The target is the addiction module toxin RelE from Sphingomonas.

Target sequence: MRAIRWSREARADLTEIDDCYRPLNADYARRIGRKAIAASGFLALHPGAGELLPDRLIRKWRVAGTPYLILYRVEGSNLRVVRLIHAARDWTNFV

Starting nanobody, numbered sequentially along the chain: QVQLQESGGGLVQAGGSLRLSCVASGRTSSSIIGVWFRQAPGKERKFVAAIYGGRTAYAESVKGRFTISRDNAKNTVHLQMNSLKPEDTAVYYCHSENVNSDDHYWGKGTQVTVSS

In silico complex, binder last:
Amino acid sequence: MRAIRWSREARADLTEIDDCYRPLNADYARRIGRKAIAASGFLALHPGAGELLPDRLIRKWRVAGTPYLILYRVEGSNLRVVRLIHAARDWTNFV
Amino acid sequence: QVQLQESGGGLVQAGGSLRLSCVASGRTSSSIIGVWFRQAPGKERKFVAAIYGGRTAYAESVKGRFTISRDNAKNTVHLQMNSLKPEDTAVYYCHSENVNSDDHYWGKGTQVTVSS
């Protein structure tokens, strides 16, 4: 089973999302966080599921039921979450 | 389908104020979070402020200077920006997210430029 490693930037992304939404709707904030963590678990089991980005080893995966994408890469025995970004952003500029 | 249109951007001197507006057209509901994001040149798009019902949230860099509000009768979200600094220079994007679905929408952005 691949170990899941969240980069410093990806952990900051998750914290920013939680800080943004928790005061507005705690259930929504918790749902986004839970779904993002669950998606990383799924990707650790199915690392090829995400779409491979052109010219890079980075893959993207939509976090189901949220407007967020996981950008990740496979690093030997690890799955590295590179970023957690809003799907409407230009994700090509985050890697 | 919802369409968002921003207005109120422009050039202003440091210490000045601007008021941004975001008008939503189409189907709207009470389950919509109104959000402002901004993107400085060469930087990633970042959260500024959000409003849901009577609750608000602000990025730390704008607390005390910016105020988000909503006029439900006009389907409009406002961002009052006071004590503007050059680092507030960015394209400001209106965004909406439905707490009960995957629906979310972006406006096209309005430029805010704060000169020193």

All structures and effects on binding described here are computed predictions, and none has been measured.

Q: In the starting binder's CDR3 loop, Asp102 rests against target Gly65 and His104 against target Pro67. Is a variant with Asp102→Gln and His104→Asn predicted to outperform this parent sequence at binding?

A: No, they perform alike in the prediction, and the parent sequence stays. Gln102 still meets Gly65, while Asn104 only grazes target Arg62 and Pro67. The negative charge at binder position 102 appears dispensable.

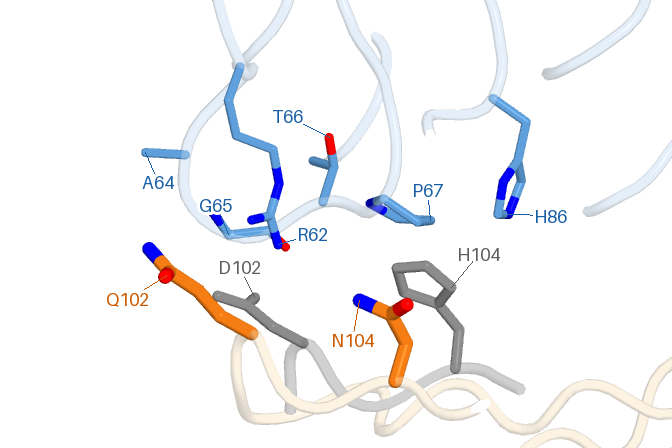
Asp102→Gln and His104→Asn, with old side chains in gray, new ones in orange and target residues, including Arg62, Gly65 and Pro67, in blue. Each close-up shows one of several predicted models, with close polar atoms joined by dashes; a bond that most other predictions lack is treated as absent in the text.

Q: Binder Glu97 hydrogen-bonds to target Tyr21, Tyr28 and His86, and binder Asp102 touches target Gly65. Is predicted binding lower or higher after Glu97→Tyr and Asp102→Thr?

A: Lower, so neither replacement is kept. The variant cannot be placed reliably on the target, leaving its contacts unknown. A bulky tyrosine probably cannot reproduce the hydrogen bonds of a compact carboxylate, though the threonine may contribute too.

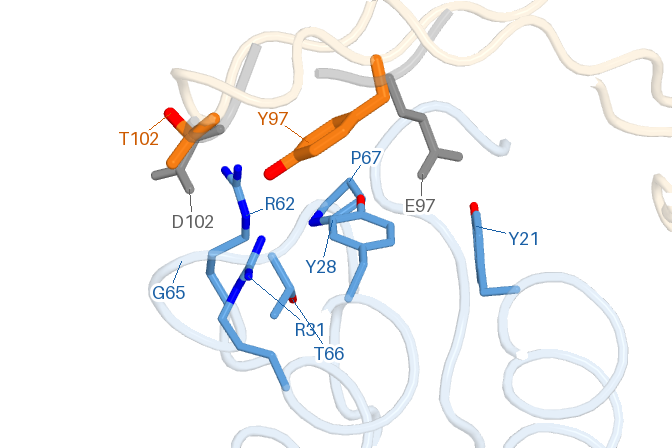
Glu97→Tyr and Asp102→Thr laid onto the parent's pose, near target Tyr21, Tyr28 and Gly65.

Q: Binder Ala57, in CDR2, sits against target Leu24, and binder Asp102 against target Gly65. What is your best estimate: does Ala57→Asn with Asp102→Pro strengthen, weaken or preserve binding?

A: It strengthens binding, by this estimate, and the variant becomes the parent sequence. Asn57 hydrogen-bonds to the backbone of target Asp19 and Cys20 and nestles against Pro23 and Leu24 on the same helix. Pro102 keeps the Gly65 contact. The amide offers bonds that alanine's methyl group cannot make, and proline may steady CDR3, but this step does not separate their effects.

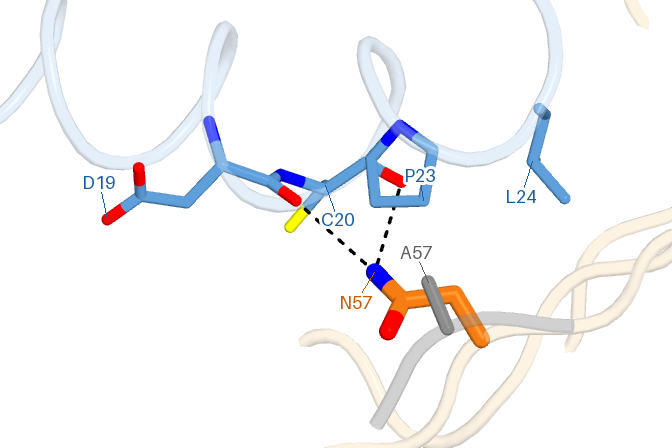
Ala57→Asn beside target Asp19, Cys20, Pro23 and Leu24.

Q: Binder Ile51 brushes target Leu24, while binder Glu97 bonds to target Tyr21 and Tyr28 and touches Pro67. True or false: Ile51→Pro with Glu97→Arg strengthens predicted binding.

A: False; predicted binding gets much weaker, and the pair is dropped. No dependable pose emerges. Arginine puts a long, positive hydrogen-bond donor where the tyrosines had an acceptor, and proline may distort the strand leading into CDR2.

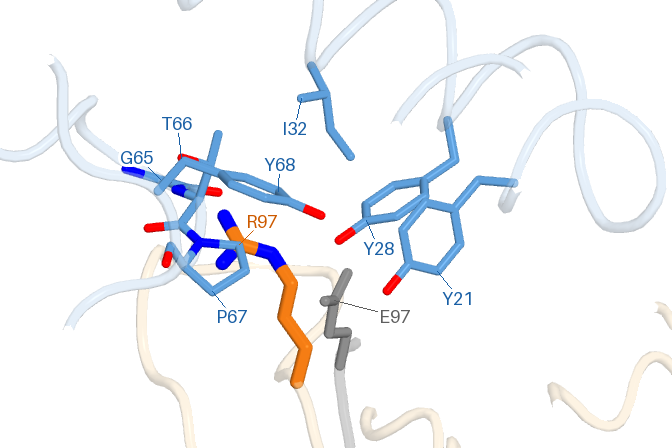
Glu97→Arg laid onto the parent's pose, among target Tyr21, Tyr28, Pro67 and Tyr68.

Q: Binder Val99 leans on target Tyr28 and makes a backbone hydrogen bond to target Arg31, while binder Pro102 meets target Gly65. Is the variant with Val99→Met and Pro102→Thr expected to outperform the parent sequence?

A: No, it is expected to underperform by a wide margin and is set aside. Its position on the target is uncertain. Both replacements trade a compact, constrained residue for a more flexible one, which could loosen the fit of CDR3.

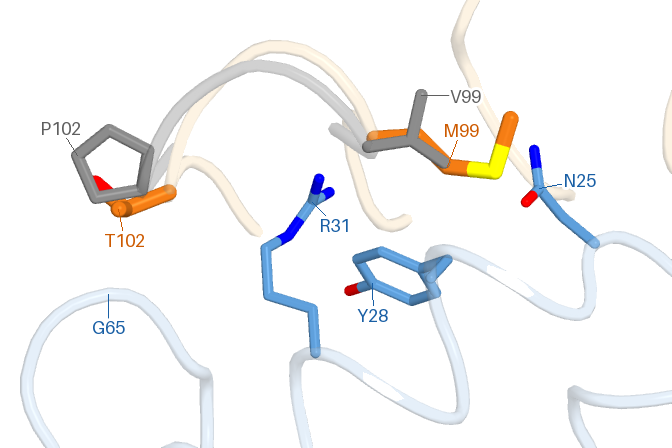
Val99→Met and Pro102→Thr with target Tyr28, Arg31 and Gly65.

Q: Binder Ile33, in CDR1, lies against target Tyr21 and Tyr28, and binder His104 against target Pro67. Is modelled binding lower or higher after Ile33→Thr and His104→Phe?

A: Much lower, so the parent sequence stands. There is no trustworthy pose to inspect. One plausible cost is that threonine, smaller and more polar than isoleucine, covers the two aromatic rings poorly, although this step alone cannot clear the phenylalanine.

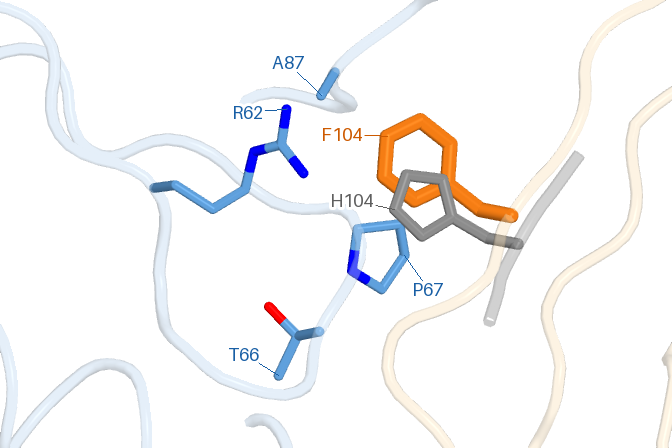
His104→Phe near target Arg62, Thr66, Pro67 and Ala87.

Q: Binder Tyr52 contacts target Leu24 and Asn25, and binder His104 contacts target Pro67. Would you estimate that Tyr52→Phe with His104→Asp strengthens, weakens or preserves binding?

A: It weakens binding greatly, by this estimate, and is not carried forward. The prediction settles on no clear arrangement. The lost tyrosine hydroxyl may matter, or a charged aspartate may be costly to bury beside the target's nonpolar proline ring.

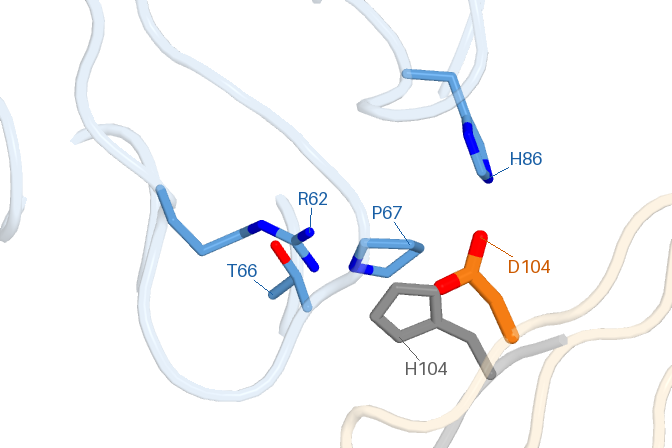
His104→Asp near target Arg62, Thr66, Pro67 and His86.

Q: Binder Thr56 only skims target Leu24, whereas its neighbour Asn57 bonds to the backbone of target Asp19 and Cys20. True or false: Thr56→Leu with Asn57→Pro strengthens computed binding.

A: False; computed binding gets far weaker, and both replacements are discarded. The new contacts cannot be read with confidence. Proline has no side-chain amide to make those bonds and also restricts the backbone, so it could both detach and reshape this part of CDR2.

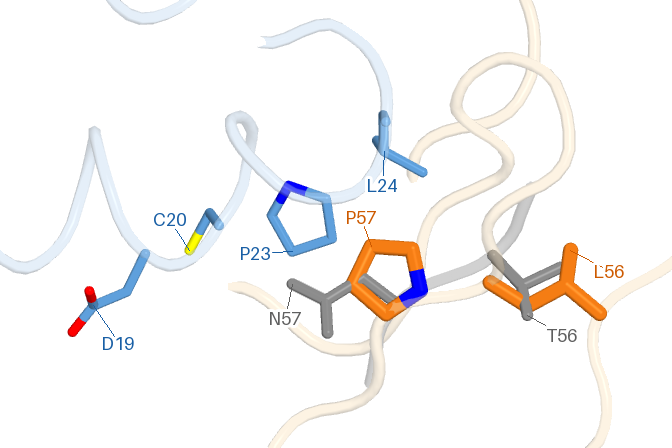
Thr56→Leu and Asn57→Pro laid onto the parent's pose, beside target Asp19, Cys20, Pro23 and Leu24.

Q: Binder Ala50 makes glancing contact with target Leu24, and binder Asn57 holds the backbone of the same target helix. Is the variant with Ala50→Arg and Asn57→His predicted to bind better than the parent sequence?

A: No, it is predicted to underperform, and the parent sequence stays. Without a reliable pose, the reason is a guess: arginine may crowd a space that suits alanine, and histidine's ring may miss the hydrogen-bond geometry that asparagine achieves.

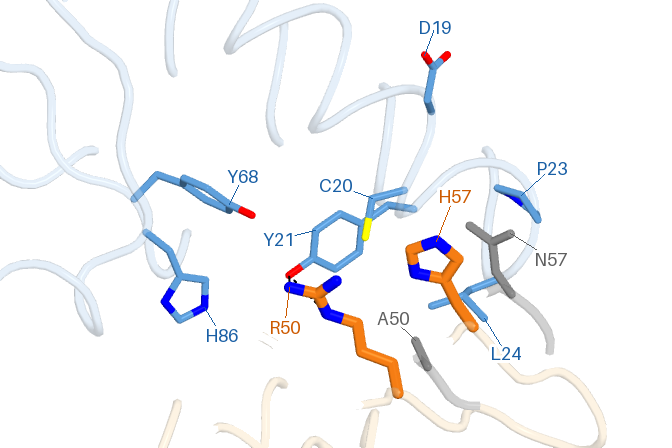
Ala50→Arg and Asn57→His with target residues including Asp19, Cys20, Tyr21 and Leu24.

Q: Binder Val99 engages target Tyr28 and Arg31, and binder His104 rests on target Pro67. Is predicted binding lower or higher after Val99→Arg and His104→Gln?

A: Far lower, and the pair is rejected. The variant finds no convincing placement. A long, positive side chain near target Arg31 could bring both repulsion and crowding, but glutamine's share cannot be judged from this step.

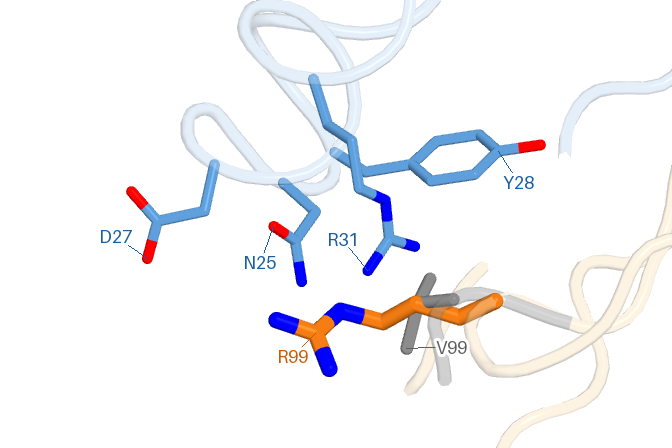
Val99→Arg with target Asn25, Asp27, Tyr28 and Arg31.

Q: Binder Ile51 lightly touches target Leu24, and binder Val99 sits on target Tyr28. By your best estimate, does Ile51→Leu with Val99→Ser strengthen, weaken or preserve binding?

A: It weakens binding sharply, by this estimate, so neither replacement stays. The pose is unresolved. Serine offers the tyrosine ring little nonpolar surface, and even leucine's shifted branch might disturb the binder's own packing beneath CDR2.

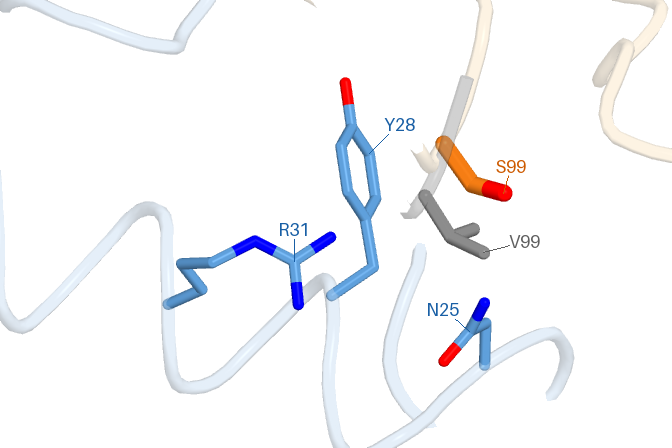
Val99→Ser with target Asn25, Tyr28 and Arg31.

Q: Binder Ile51 just reaches target Leu24, and binder Pro102 lies against target Gly65. True or false: Ile51→Glu with Pro102→Leu strengthens modelled binding.

A: False; modelled binding gets weaker, and the parent sequence is retained. Glu51 still only grazes Leu24, while Leu102 spreads across target Tyr28, Arg31, Gly65 and Thr66. Elsewhere, binder Arg55 loses a hydrogen bond to the backbone of target Pro23, and binder Glu97 loses contact with target Pro67. The extra contacts at one position seem not to repay the disturbance at others.

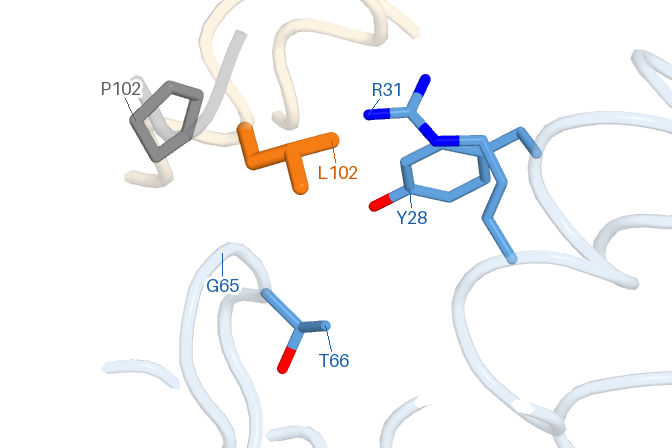
Pro102→Leu with target Tyr28, Arg31, Gly65 and Thr66.

Q: Binder Asn57 bonds to the backbone of target Asp19 and Cys20, while binder His95 makes only faint contact with target Pro67 and His86. Is the variant with Asn57→Val and His95→Gln expected to outperform the parent sequence?

A: No, it is expected to bind far more weakly and is dropped. Its contacts are too uncertain to describe. Valine's side chain cannot hydrogen-bond, so losing the hold on the target helix is a likely cost, possibly compounded by the change at 95.

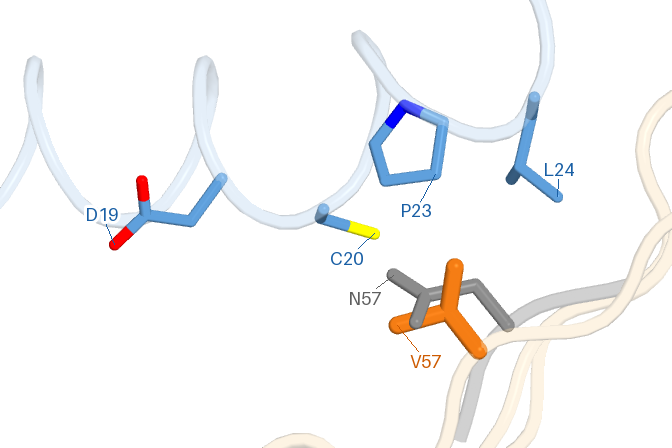
Asn57→Val beside target Asp19, Cys20, Pro23 and Leu24.

Q: Binder Val99 presses on target Tyr28, and binder His104 on target Pro67. Is computed binding lower or higher after Val99→Thr and His104→Gln?

A: Much lower, leaving the parent sequence unchanged. No credible pose is found. Threonine is nearly valine's shape, with a hydroxyl in place of one methyl group. If position 99 is responsible, its nonpolar character matters as well as its size.

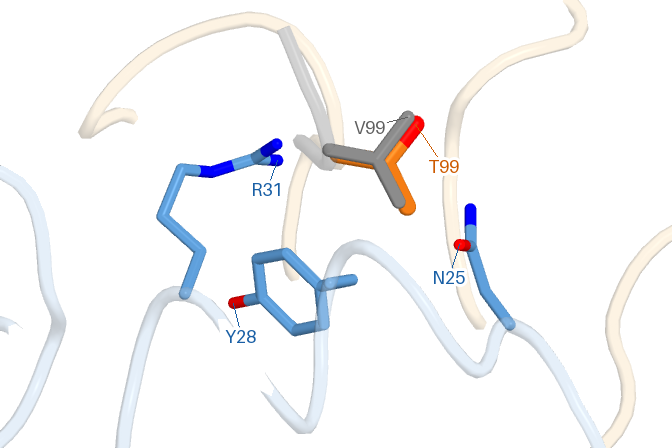
Val99→Thr with target Asn25, Tyr28 and Arg31.

Q: Binder Gly53 has no consistent contact with the target, and binder His104 touches target Pro67. What is your estimate: does Gly53→Lys with His104→Phe strengthen, weaken or preserve binding?

A: It preserves binding, by this estimate, and the parent sequence stays. Lys53 finds no steady partner, and Phe104 keeps the Pro67 contact. Binder His95 gains a hydrogen bond to target His86, while binder Arg55 loses its bond to the backbone of target Pro23, perhaps an even trade. Since phenylalanine is tolerated here, Ile33→Thr looks the likelier cause of the earlier loss when those two were paired.

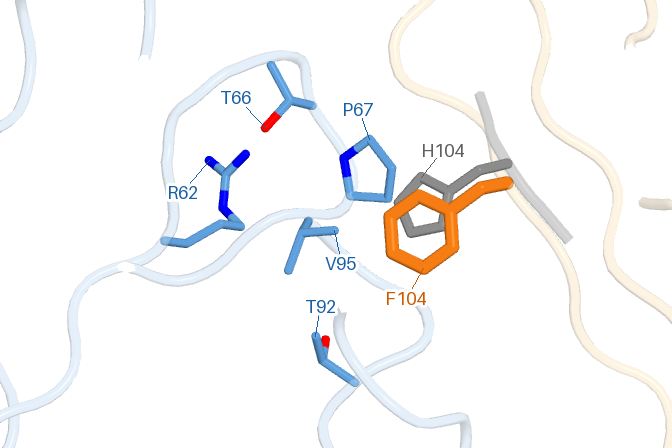
His104→Phe with target residues including Arg62, Thr66 and Pro67.

Q: Binder Ile33 contacts target Tyr21 and Tyr28, while binder Arg55 bonds to the backbone of target Pro23 and lies along Leu24. True or false: Ile33→Val with Arg55→Asp strengthens predicted binding.

A: False; predicted binding gets much weaker, and the pair is abandoned. The variant has no well-defined pose. Valine may be too short to fill the space by the tyrosines, and aspartate lacks both arginine's reach and its ability to donate a hydrogen bond to a backbone carbonyl.

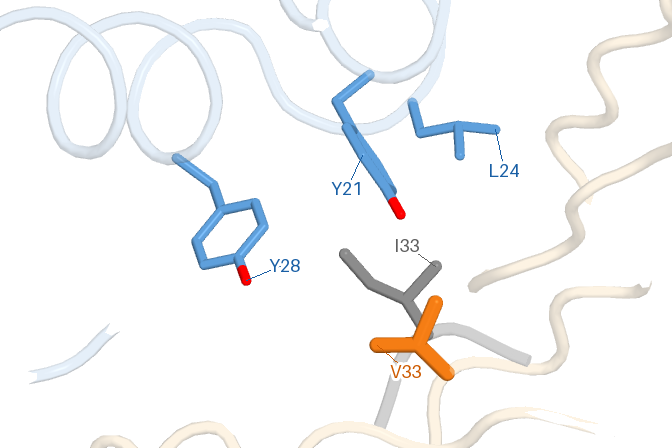
Ile33→Val laid onto the parent's pose, near target Tyr21, Leu24 and Tyr28.

Q: Binder Glu97 hydrogen-bonds to target Tyr21 and Tyr28, and both it and binder His104 touch target Pro67. Is the variant with Glu97→Tyr and His104→Ile predicted to outperform the parent sequence?

A: No, it is predicted to underperform badly and is not kept. Its placement is again unreliable. Each variant lacking Glu97 has lost ground, which suggests that the carboxylate matters, although each also carries a second replacement.

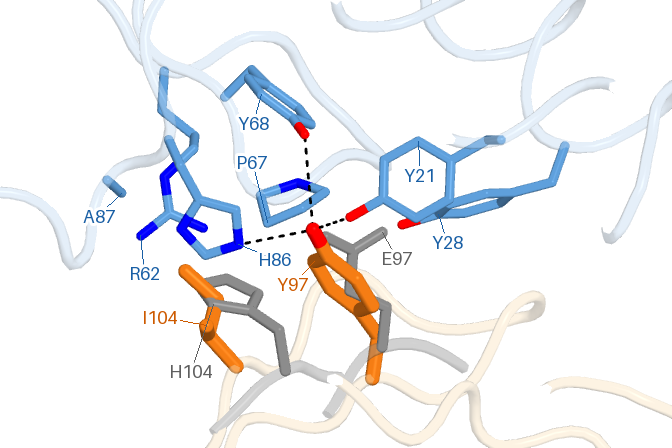
Glu97→Tyr and His104→Ile among target Tyr21, Tyr28, Pro67, Tyr68 and His86.

Q: Binder Ile32, in CDR1, makes no lasting target contact, and binder His104 sits against target Pro67. Is modelled binding lower or higher after Ile32→Leu and His104→Gln?

A: Much higher, and this variant becomes the parent sequence. Gln104 hydrogen-bonds to the backbone of target Pro67 and fits against both that residue and target His86. Binder His95 gains a hydrogen bond to His86, and binder Pro102 now reaches target Thr66. Binder Glu97 adds a bond to target Tyr68, giving up its packing against Tyr28 but keeping the hydrogen bond there.

Glutamine's amide may help seat CDR3, while Leu32, still without a steady target contact, could adjust the binder from within. Neither can take sole credit. The result also points to the Val99 replacements as the likelier trouble in the two earlier steps containing Gln104.

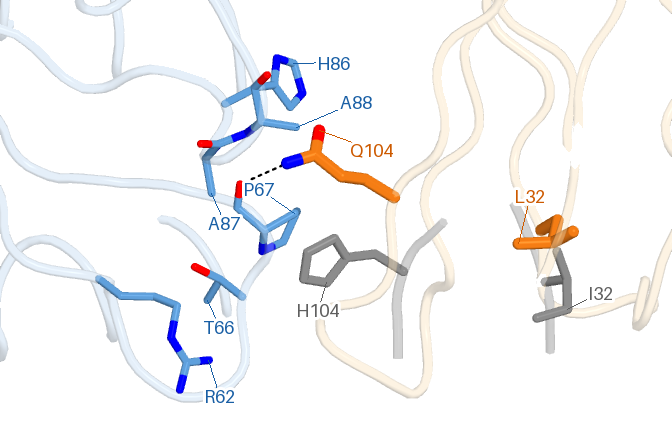
His104→Gln and Ile32→Leu, with target residues including Thr66, Pro67 and His86.

Q: Binder Asn98 only brushes target Tyr28, while binder Val99 rests on that ring and makes a backbone hydrogen bond to target Arg31. Would you estimate that Asn98→Trp with Val99→Asn strengthens, weakens or preserves binding?

A: It weakens binding severely, by this estimate, and the parent sequence stands. No secure pose shows why. A polar residue at 99 may again be a poor partner for the ring, and tryptophan's bulk could deform the loop.

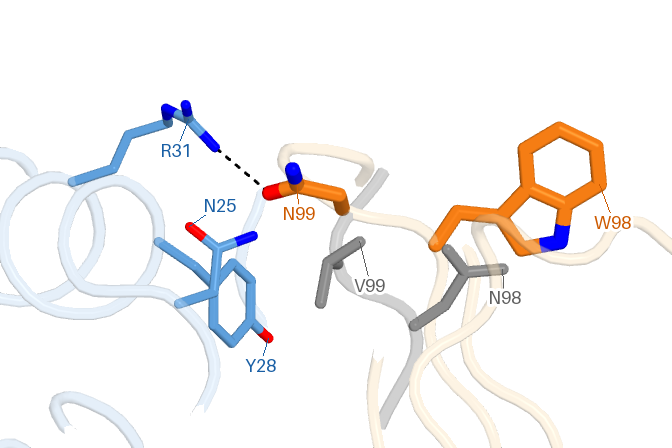
Asn98→Trp and Val99→Asn with target Asn25, Tyr28 and Arg31.

The best design overall carries Ile32→Leu, Ala57→Asn, Asp102→Pro and His104→Gln. It is predicted to bind far better than the starting nanobody, with moderate confidence in the modelled interface.

Final sequence: QVQLQESGGGLVQAGGSLRLSCVASGRTSSSLIGVWFRQAPGKERKFVAAIYGGRTNYAESVKGRFTISRDNAKNTVHLQMNSLKPEDTAVYYCHSENVNSPDQYWGKGTQVTVSS

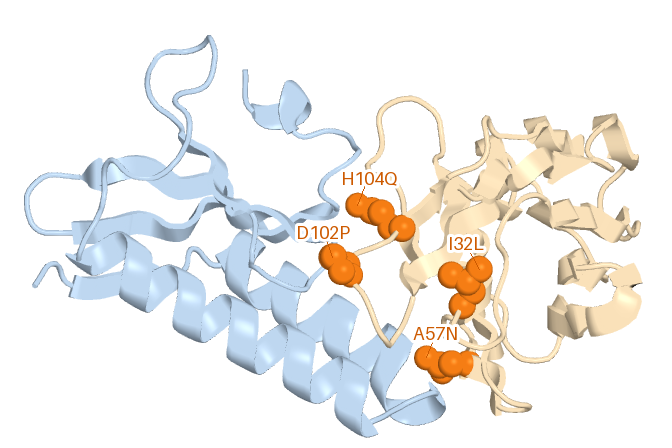
The whole final complex, with the target in pale blue, the binder in pale orange and the side chains that differ from the start as orange spheres.

What does this target want from a binder? At the centre, the predictions favor a glutamate at binder position 97, hydrogen-bonding to target Tyr21, Tyr28, Tyr68 and His86. Around it they favor branched, nonpolar side chains: Ile33 against target Tyr21 and Tyr28, and Val99 against Tyr28. Every variant that replaces Val99 is predicted to bind far more weakly, whether the newcomer is longer, smaller, charged or merely more polar.

On either side, the predictions favor neutral amides that can reach the target's backbone, with binder Asn57 bonding to target Asp19 and Cys20, and binder Gln104 to target Pro67. These arrive together with Pro102 and Leu32, respectively, so the evidence supports keeping each pair. Binder Tyr52 and Arg55 cover target Leu24, and binder His95 bonds to target His86. The framework also takes part, although no step tests it: binder Phe37 and Trp106 meet target His86, binder Phe47 meets target Cys20, and binder Glu44 forms a salt bridge with target Arg83.

Because replacements always come in pairs, the warnings about single positions are inferences. The predictions disfavor tyrosine or arginine at binder position 97, smaller side chains at 33, the loss of valine at 99, and proline, histidine or valine in place of Asn57. Variants that alter binder Ile51 also fare poorly, despite its slight contact with the target. Positions 102 and 104 allow more variety, and the predictions favor exploring there while leaving the contacts with the target's tyrosines intact.